# A small binder on the strand-and-helix face of a DUF1850 domain

## The covered surface

The surface covered by this binder is mostly polar and charged. Several neighboring strands supply arginine, lysine, glutamate, asparagine and serine, with a few greasy side chains among them. Beside the strands lie a loop and a short helix that carries another arginine. The target is a DUF1850 domain-containing protein from a Xanthomonadales bacterium, and the sequence used may be one domain of it.

Target sequence: MRCDCRWAAVLLLATPWAWAGDSAYSGLDVDSCVLLQENADMAWSLSECPAFAGYRVLLEDSDGRQSLSLVEPSGRPHDLDFASTVTEAFNTLGAKLEWRFDHGPHGMSPYGLIVRVNTQGDDDRVRSFLAVVRIGEQVCVVDRLEPEVDQNIKARIVADDRSVVSCRQR

The binder is a 64-residue minibinder. It meets the target through its first strand, a loop in the twenties, and the start of its first helix with the loop just before it.

Starting binder sequence: MSVKNFPYTYKKEIKGVTVYVNDENQDEKTKLLLVDKNGKEKELTIKEASTDVLEALVDEFLAQ

Computed backbone of the complex, before any changes:
Amino acid sequence: MRCDCRWAAVLLLATPWAWAGDSAYSGLDVDSCVLLQENADMAWSLSECPAFAGYRVLLEDSDGRQSLSLVEPSGRPHDLDFASTVTEAFNTLGAKLEWRFDHGPHGMSPYGLIVRVNTQGDDDRVRSFLAVVRIGEQVCVVDRLEPEVDQNIKARIVADDRSVVSCRQR
Amino acid sequence: MSVKNFPYTYKKEIKGVTVYVNDENQDEKTKLLLVDKNGKEKELTIKEASTDVLEALVDEFLAQ
């Protein structure tokens, strides 16, 4: 008696895809950051906030206008320049920073960053934008989301679309 | 009274309910004020505003 083992194994192995990526949050509030330098006469300060995956975060406040710089693990700094890329108005950043990252063979690999930028509009209403940062060969702001419902979802869609790499025009 | 002093970043009307949203903070403290056409108010704090979440909250608010 012969055993007829004509099994066609359909090997549809679902590989784990990190298409949507993962989120991590780090603080930008005064309790999370360490003051490095200040000039009270010029209303200027520079603080360092929690790092992520070897990226250091520097918060600059220049006369009531806040912005960030990211420092790569290699030490190369990138000025995000929110005054030119997001708003020329007085602003404060949101209390947390959202990192969008993959799990690579060498650990967490950030590819995007989402930062809330709060400014007052002409009607005394707070205008709350989301800045989307690409982390790749260039590190820059690639989009600014207007205040609206689903703003956070839309910001993540932009951050997760790796083809979005063009720095915002100044 | 609460509408008068409720800071918000945007508002949206859903099924006759005005929803005032303050999302200045992304740290699980999105504040909402729901106001129906009769002036009934409800304040809520949620993690994150989205269309589906706001619609569900409005449905619950209208159901009493």

Structures and outcomes alike are computed by a prediction model, not measured, and may not reflect real binding.

## The outer strand edge, position 48 and the helix start

The first design placed aspartate in place of Tyr8, a loop residue just before the binder's first strand. Tyr8 had packed against the target's Arg125. Predicted binding was improved, and the edit was carried forward. Asp8 formed a salt bridge with Arg125, and nearby Asp23 and Asp27 gained contacts with the target's Ser128 and Tyr25. Opposite charges probably suit this spot better than an aromatic ring did.

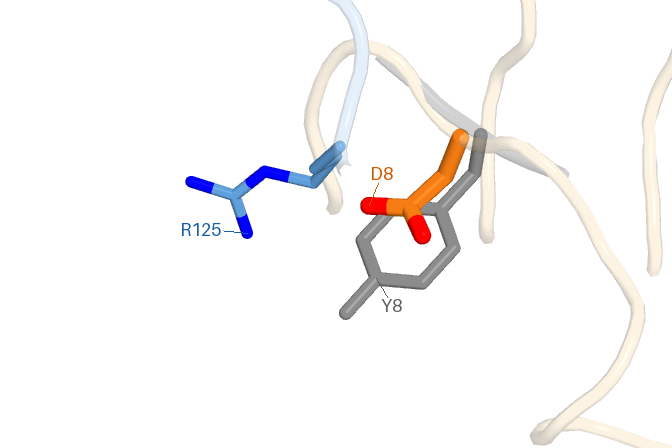
Aspartate in place of the binder's Tyr8 (old side chain gray, new one orange), near the target's Arg125 (blue). In every panel, a dashed line is a polar contact in that particular model; the discussion ignores those that don't recur across predictions.

Next came asparagine in place of Glu48, in the loop before the helix. Glu48 had packed on the target's Asn152 and formed a salt bridge with Arg156. The edit was strongly disfavored by the calculation, and the incumbent stayed. The model could not place this binder reliably, so no new contacts can be read. Asparagine has no charge to pair with Arg156, which may be the reason.

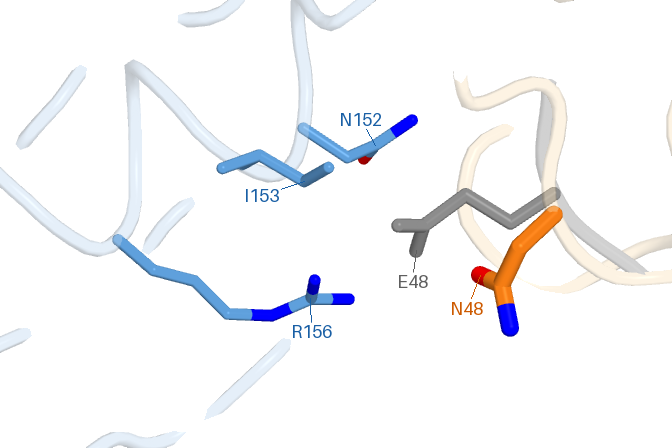
Asparagine in place of Glu48, laid onto the earlier design's pose, with the target's Asn152, Ile153 and Arg156.

Serine in place of Thr51, at the start of the helix, was the following edit. Thr51 had hydrogen-bonded to the target's Asp150 through both its backbone and its side chain. Predicted binding was reduced, and the incumbent was kept. Ser51 made the same hydrogen bonds, so the contacts do not explain the drop.

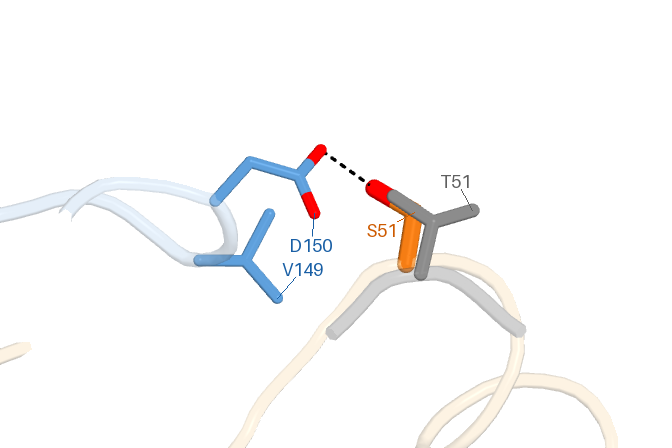
Serine in place of Thr51, beside the target's Val149 and Asp150.

## The loop over the target's strands

Methionine then stood in place of Gln26, a loop residue over the middle of the target's strands. Gln26 had packed on the target's Tyr25 and hydrogen-bonded to Glu98, Arg116 and Asn152. The design was less likely to bind, by the model, and was dropped. Met26 packed on Tyr25, Leu97, Glu98 and Ile114, but its side chain cannot replace those hydrogen bonds, a likely cost among such polar neighbors. Glu24 also lost its backbone hydrogen bond to Asn118.

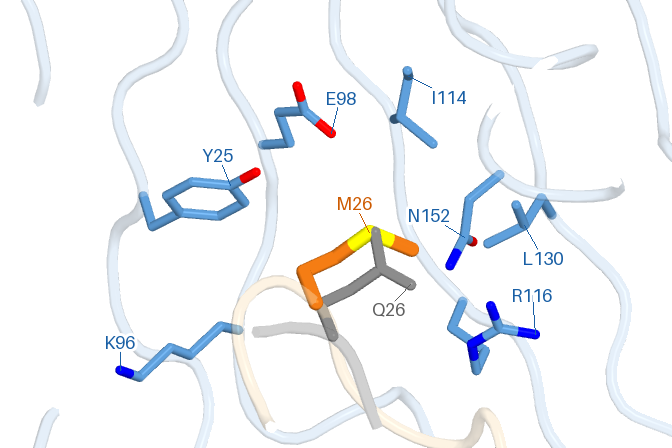
Methionine in place of Gln26, among the target's Tyr25, Lys96, Glu98, Ile114, Arg116, Leu130 and Asn152.

One position earlier in the loop, the edit was arginine in place of the binder's Asn25, whose side chain had hydrogen-bonded to the backbone of the target's Ala95. This was predicted to stabilize the complex by a large margin, and it became the incumbent. Arg25 packed on Ala95 and bonded to it backbone to backbone. Glu28 now packed on the target's Tyr25, while Asp23 lost its bond to Ser128 and Asp27 its contacts with Tyr25 and Lys96. The longer side chain may simply cover more surface, though that hardly accounts for so large a gain.

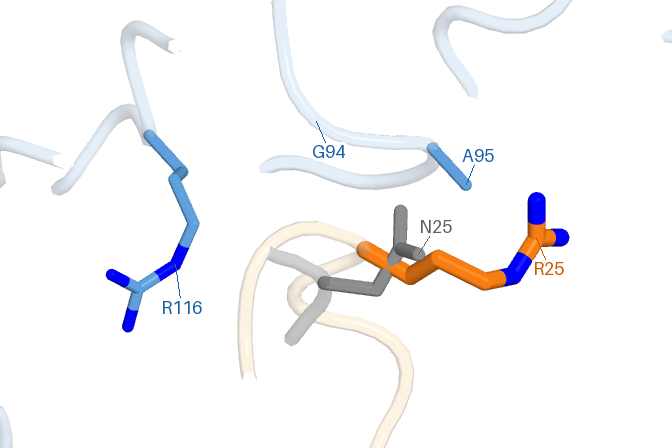
Arginine in place of the binder's Asn25, near the target's Gly94, Ala95 and Arg116.

Methionine in place of Gln26 was tried again, now beside Arg25. In this incumbent, Gln26 packed on Arg116 and hydrogen-bonded to Arg116 and Asn152. The result was a large predicted loss, and the edit was not kept. Met26 made only slight contact with Lys96 and Arg116, Asp23 no longer packed on Arg116, and Arg25 let go of Ala95. Again, a side chain without hydrogen-bonding ability seems a poor match for this polar patch.

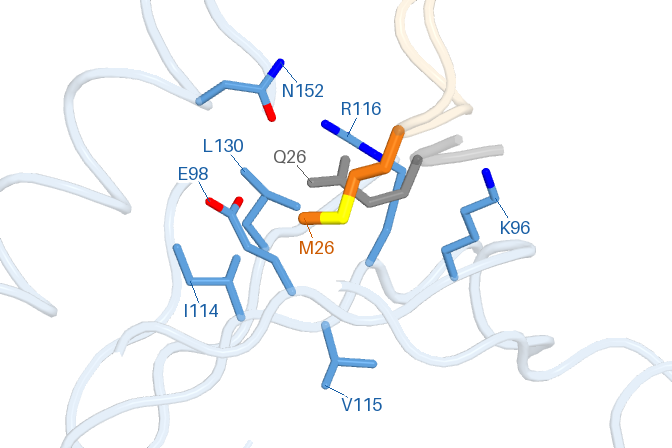
Methionine in place of Gln26 in the later background, with the target's Lys96, Glu98, Ile114, Val115, Arg116, Leu130 and Asn152.

Three edits came together in the next design: tyrosine in place of Asp8, asparagine in place of Arg25, and proline in place of Ala49. Asp8 had no steady contact in this incumbent, Arg25 held Ala95, and Ala49 only grazed the target's Val149. The trio was predicted to destabilize the complex severely, so none was adopted. Tyr8 packed on Arg125, Asn25 had only a light touch on Ala95 and Arg116, and Pro49 was no closer to Val149 than alanine had been. Losing the hold on Ala95 may have contributed, but the edits cannot be separated.

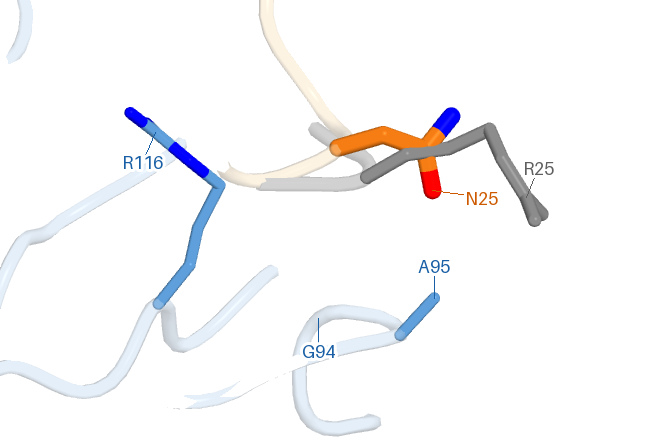
Asparagine in place of the binder's Arg25, near the target's Gly94, Ala95 and Arg116.

## The first strand and its neighboring loop

Asparagine in place of Thr9 changed the first strand, where Thr9 had packed on the target's Ser128. Predicted binding was greatly reduced, and the incumbent stood. Asn9 still packed on Ser128 and Asp23 gained a hydrogen bond to Asn152, but Glu24 lost its bond to Asn118 and Arg25 left Ala95. Arg25 also sat near the target's Arg156, where like charges may repel.

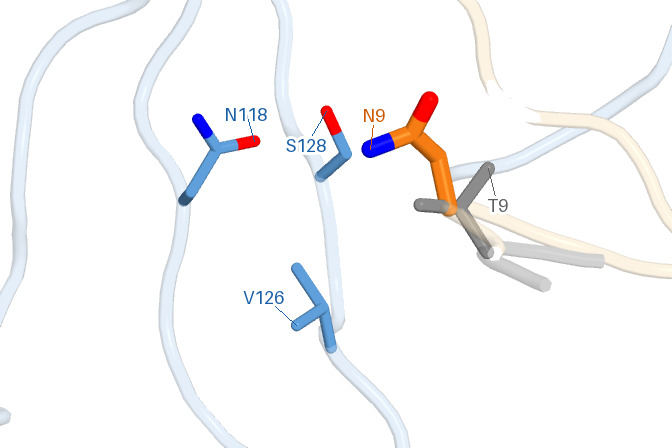
Asparagine in place of Thr9, facing the target's Asn118, Val126 and Ser128.

Another combined design put phenylalanine in place of Tyr10, aspartate in place of Arg25 and tyrosine in place of Gln26. Tyr10 had packed on the target's Glu148 and Val149, Arg25 on Ala95, and Gln26 on Arg116, with hydrogen bonds to Arg116 and Asn152. The set was strongly disfavored by the calculation and went no further. Without a dependable predicted pose, neither the new contacts nor the edit at fault can be identified.

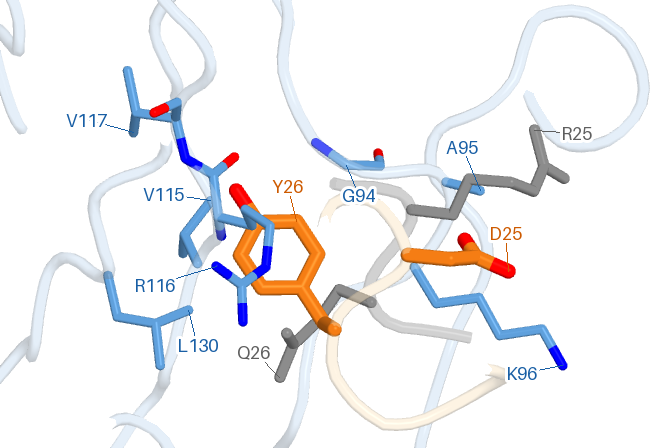
Tyrosine in place of Gln26 and aspartate in place of Arg25, laid onto the earlier pose, with the target's Gly94 to Val117 strands and loop and Leu130.

The next design combined glutamine in place of Glu24, arginine in place of Glu28 and aspartate in place of Glu48. Glu24 had bonded through its backbone to Asn118, Glu28 had packed on the target's Tyr25, and Glu48 had held Asn152 and Arg156. It was far less likely to bind, by the model, and the incumbent remained. Its placement was also too uncertain to interpret. Aspartate keeps the charge at position 48 but is shorter; whether that mattered cannot be isolated here.

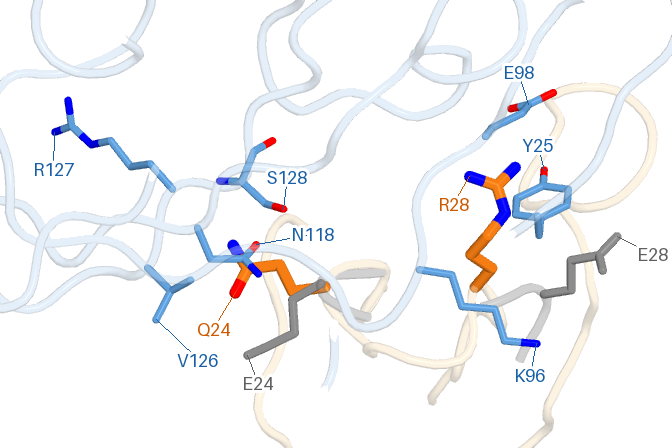
Arginine in place of Glu28 and glutamine in place of Glu24, laid onto the earlier pose, with the target's Tyr25, Lys96, Glu98, Asn118, Val126, Arg127 and Ser128.

## The helix start and position 48 again

Serine in place of Thr51 was repeated in the Arg25 background, where Thr51 still made both hydrogen bonds to Asp150. Predicted binding was essentially unchanged, and the incumbent was retained. Ser51 kept both bonds, and Arg25 gained a backbone-to-backbone bond with Lys96. Both residues carry a hydroxyl, which fits their similar behavior here but leaves the earlier loss unexplained.

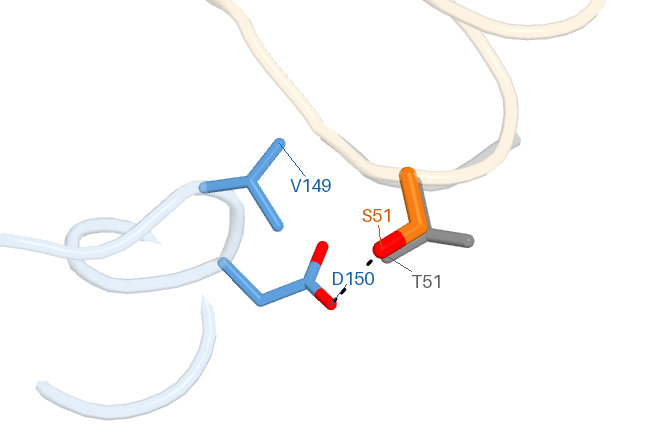
Serine in place of Thr51 in the later background, beside the target's Val149 and Asp150.

Tyrosine in place of Glu48 was next, with Glu48 still packed on Asn152 and paired with Arg156. The model predicted a much weaker complex, and the edit was set aside. Tyr48 hydrogen-bonded to the target's Tyr25 and packed on Asn152, while Tyr10 and Ala49 gained bonds to Val149 and Asp150. These additions apparently did not make up for the lost charge pairing with Arg156.

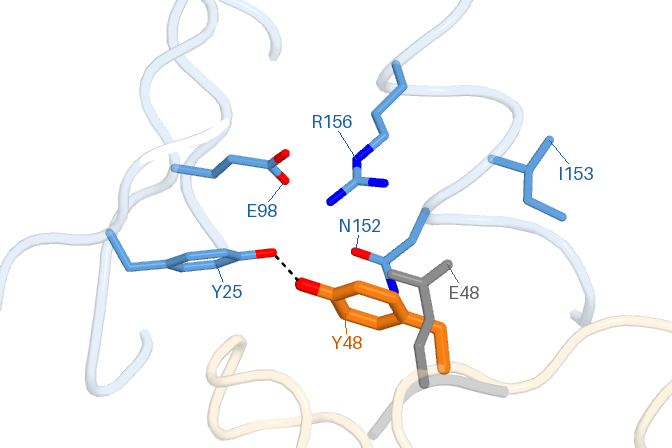
Tyrosine in place of Glu48, with the target's Tyr25, Glu98, Asn152, Ile153 and Arg156.

Lysine in place of the same Glu48, again removing the contacts with Asn152 and Arg156, followed. It too was predicted to destabilize the complex greatly, leaving the incumbent in place. No trustworthy pose emerged. A positive charge facing Arg156 would be expected to repel it.

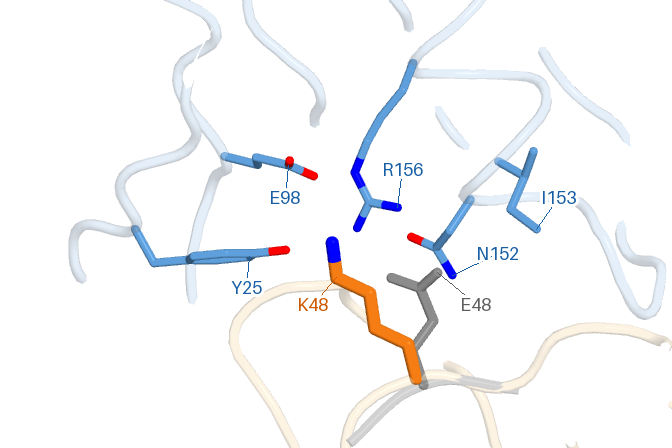
Lysine in place of Glu48, laid onto the earlier pose, with the target's Tyr25, Glu98, Asn152, Ile153 and Arg156.

## Strand and loop together

A three-edit design put isoleucine in place of Thr9, threonine in place of Glu24 and tyrosine in place of Gln26. Thr9 had packed on Ser128, Glu24 had bonded through its backbone to Asn118, and Gln26 had contacted Arg116 and Asn152. The combination was favored by the calculation, and all three edits were carried forward. Ile9 kept its packing on Ser128; Thr24 kept the backbone bond and also packed on Asn118. Tyr26 packed on the target's Tyr25, Glu98, Ile114, Arg116 and Leu130 and hydrogen-bonded to Glu98. Its broad ring, with a polar hydroxyl, may suit this mixed patch, but the gain belongs to the set.

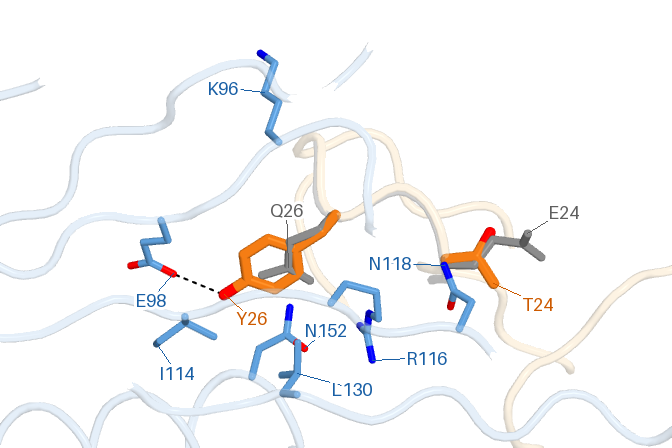
Tyrosine in place of Gln26 and threonine in place of Glu24, with the target's Lys96, Glu98, Ile114, Arg116, Asn118, Leu130 and Asn152.

Valine in place of Asp23 changed the loop's most connected acidic residue. Asp23 had packed on Arg116, paired with it in a salt bridge, bonded to it through the backbone, and hydrogen-bonded to Asn152. Predicted binding fell sharply, and the edit was rejected. No pose was firm enough to read, but valine cannot form the salt bridge, a probable cause.

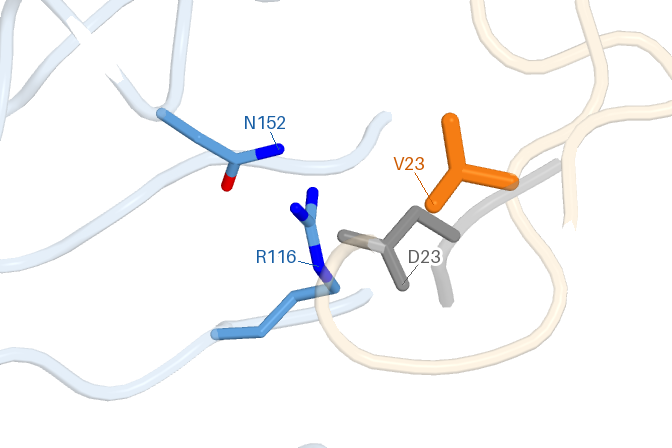
Valine in place of Asp23, near the target's Arg116 and Asn152.

Arginine in place of Ile9 returned to the first strand, where Ile9 had packed on Ser128. The design was much less likely to bind, by the model, and the incumbent held. The predicted pose was again unreliable. A long, charged side chain may fit poorly where a compact, uncharged one had packed.

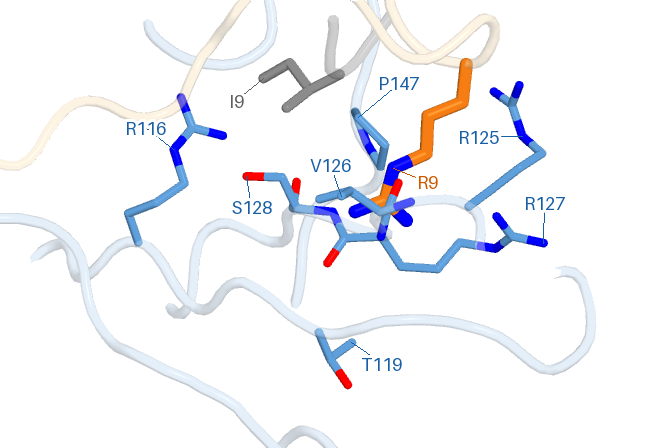
Arginine in place of Ile9, laid onto the earlier pose, with the target's Arg116, Thr119, Arg125 to Ser128 and Pro147.

The last design joined tryptophan in place of Tyr26, arginine in place of Thr51 and isoleucine in place of Leu54. Tyr26 had spanned the strands from the target's Tyr25 to Leu130, Thr51 had bonded to Asp150, and Leu54, in the helix, had packed on Val149. Together they were predicted to destabilize the complex strongly, and none was kept. The model offered no clear pose, and the loss cannot be assigned to one edit.

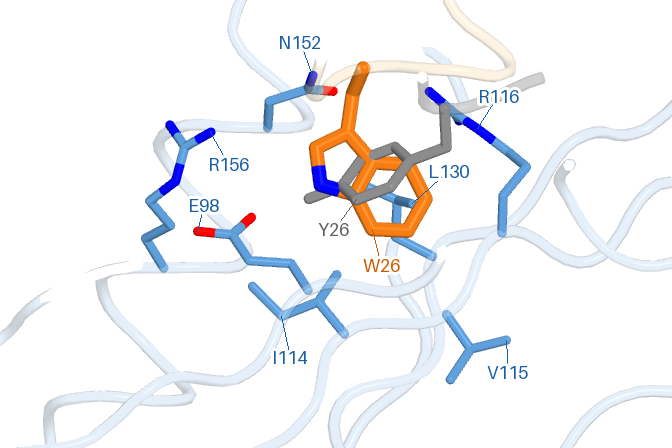
Tryptophan in place of Tyr26, laid onto the earlier pose, with the target's Glu98, Ile114, Val115, Arg116, Leu130, Asn152 and Arg156.

## The best design and what this target wants

The best design was therefore the one carrying Asp8, Ile9, Thr24, Arg25 and Tyr26, and its predicted binding was far better than that of the starting binder.

Final binder sequence: MSVKNFPDIYKKEIKGVTVYVNDTRYDEKTKLLLVDKNGKEKELTIKEASTDVLEALVDEFLAQ

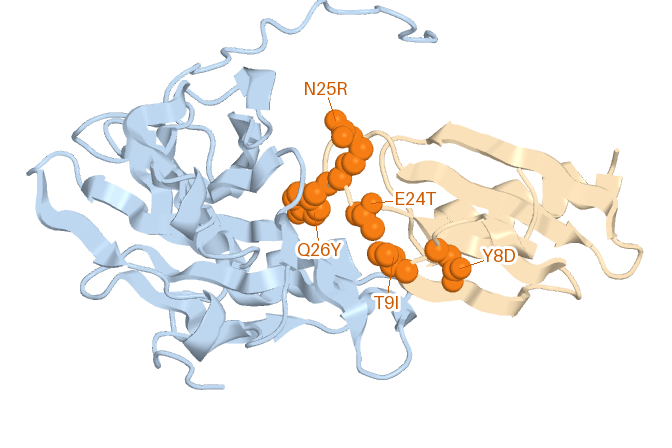
The whole final complex, with the target pale blue, the binder pale orange, and the side chains that differ from the start shown as orange spheres.

The predictions favor acidic side chains opposite the target's arginines. Glu48, facing Arg156 and Asn152, is the clearest case: asparagine, tyrosine and lysine each brought a large loss, and aspartate failed within a group. Asp23, facing Arg116, also looks worth keeping, though only valine was tried. Asp8 helped on its own, but its contact with Arg125 did not persist in later models.

In the loop, Arg25 beside Ala95 gave a large gain by itself. Position 26 seems to need a side chain that can both pack and hydrogen-bond. Methionine lost twice, while tyrosine appeared in one favored group and one disfavored group, so its own effect remains open. Thr24 was likewise tested only in company.

On the first strand, position 9 appears to want a compact, uncharged residue; asparagine and arginine both lost heavily, and isoleucine came in with a favored group. At position 51, a small hydroxyl side chain that reaches Asp150 is the safe choice, with threonine at least as good as serine. The changes to avoid are removing or reversing the charge at position 48, giving up the acid at position 23, and placing a purely greasy side chain such as methionine at position 26.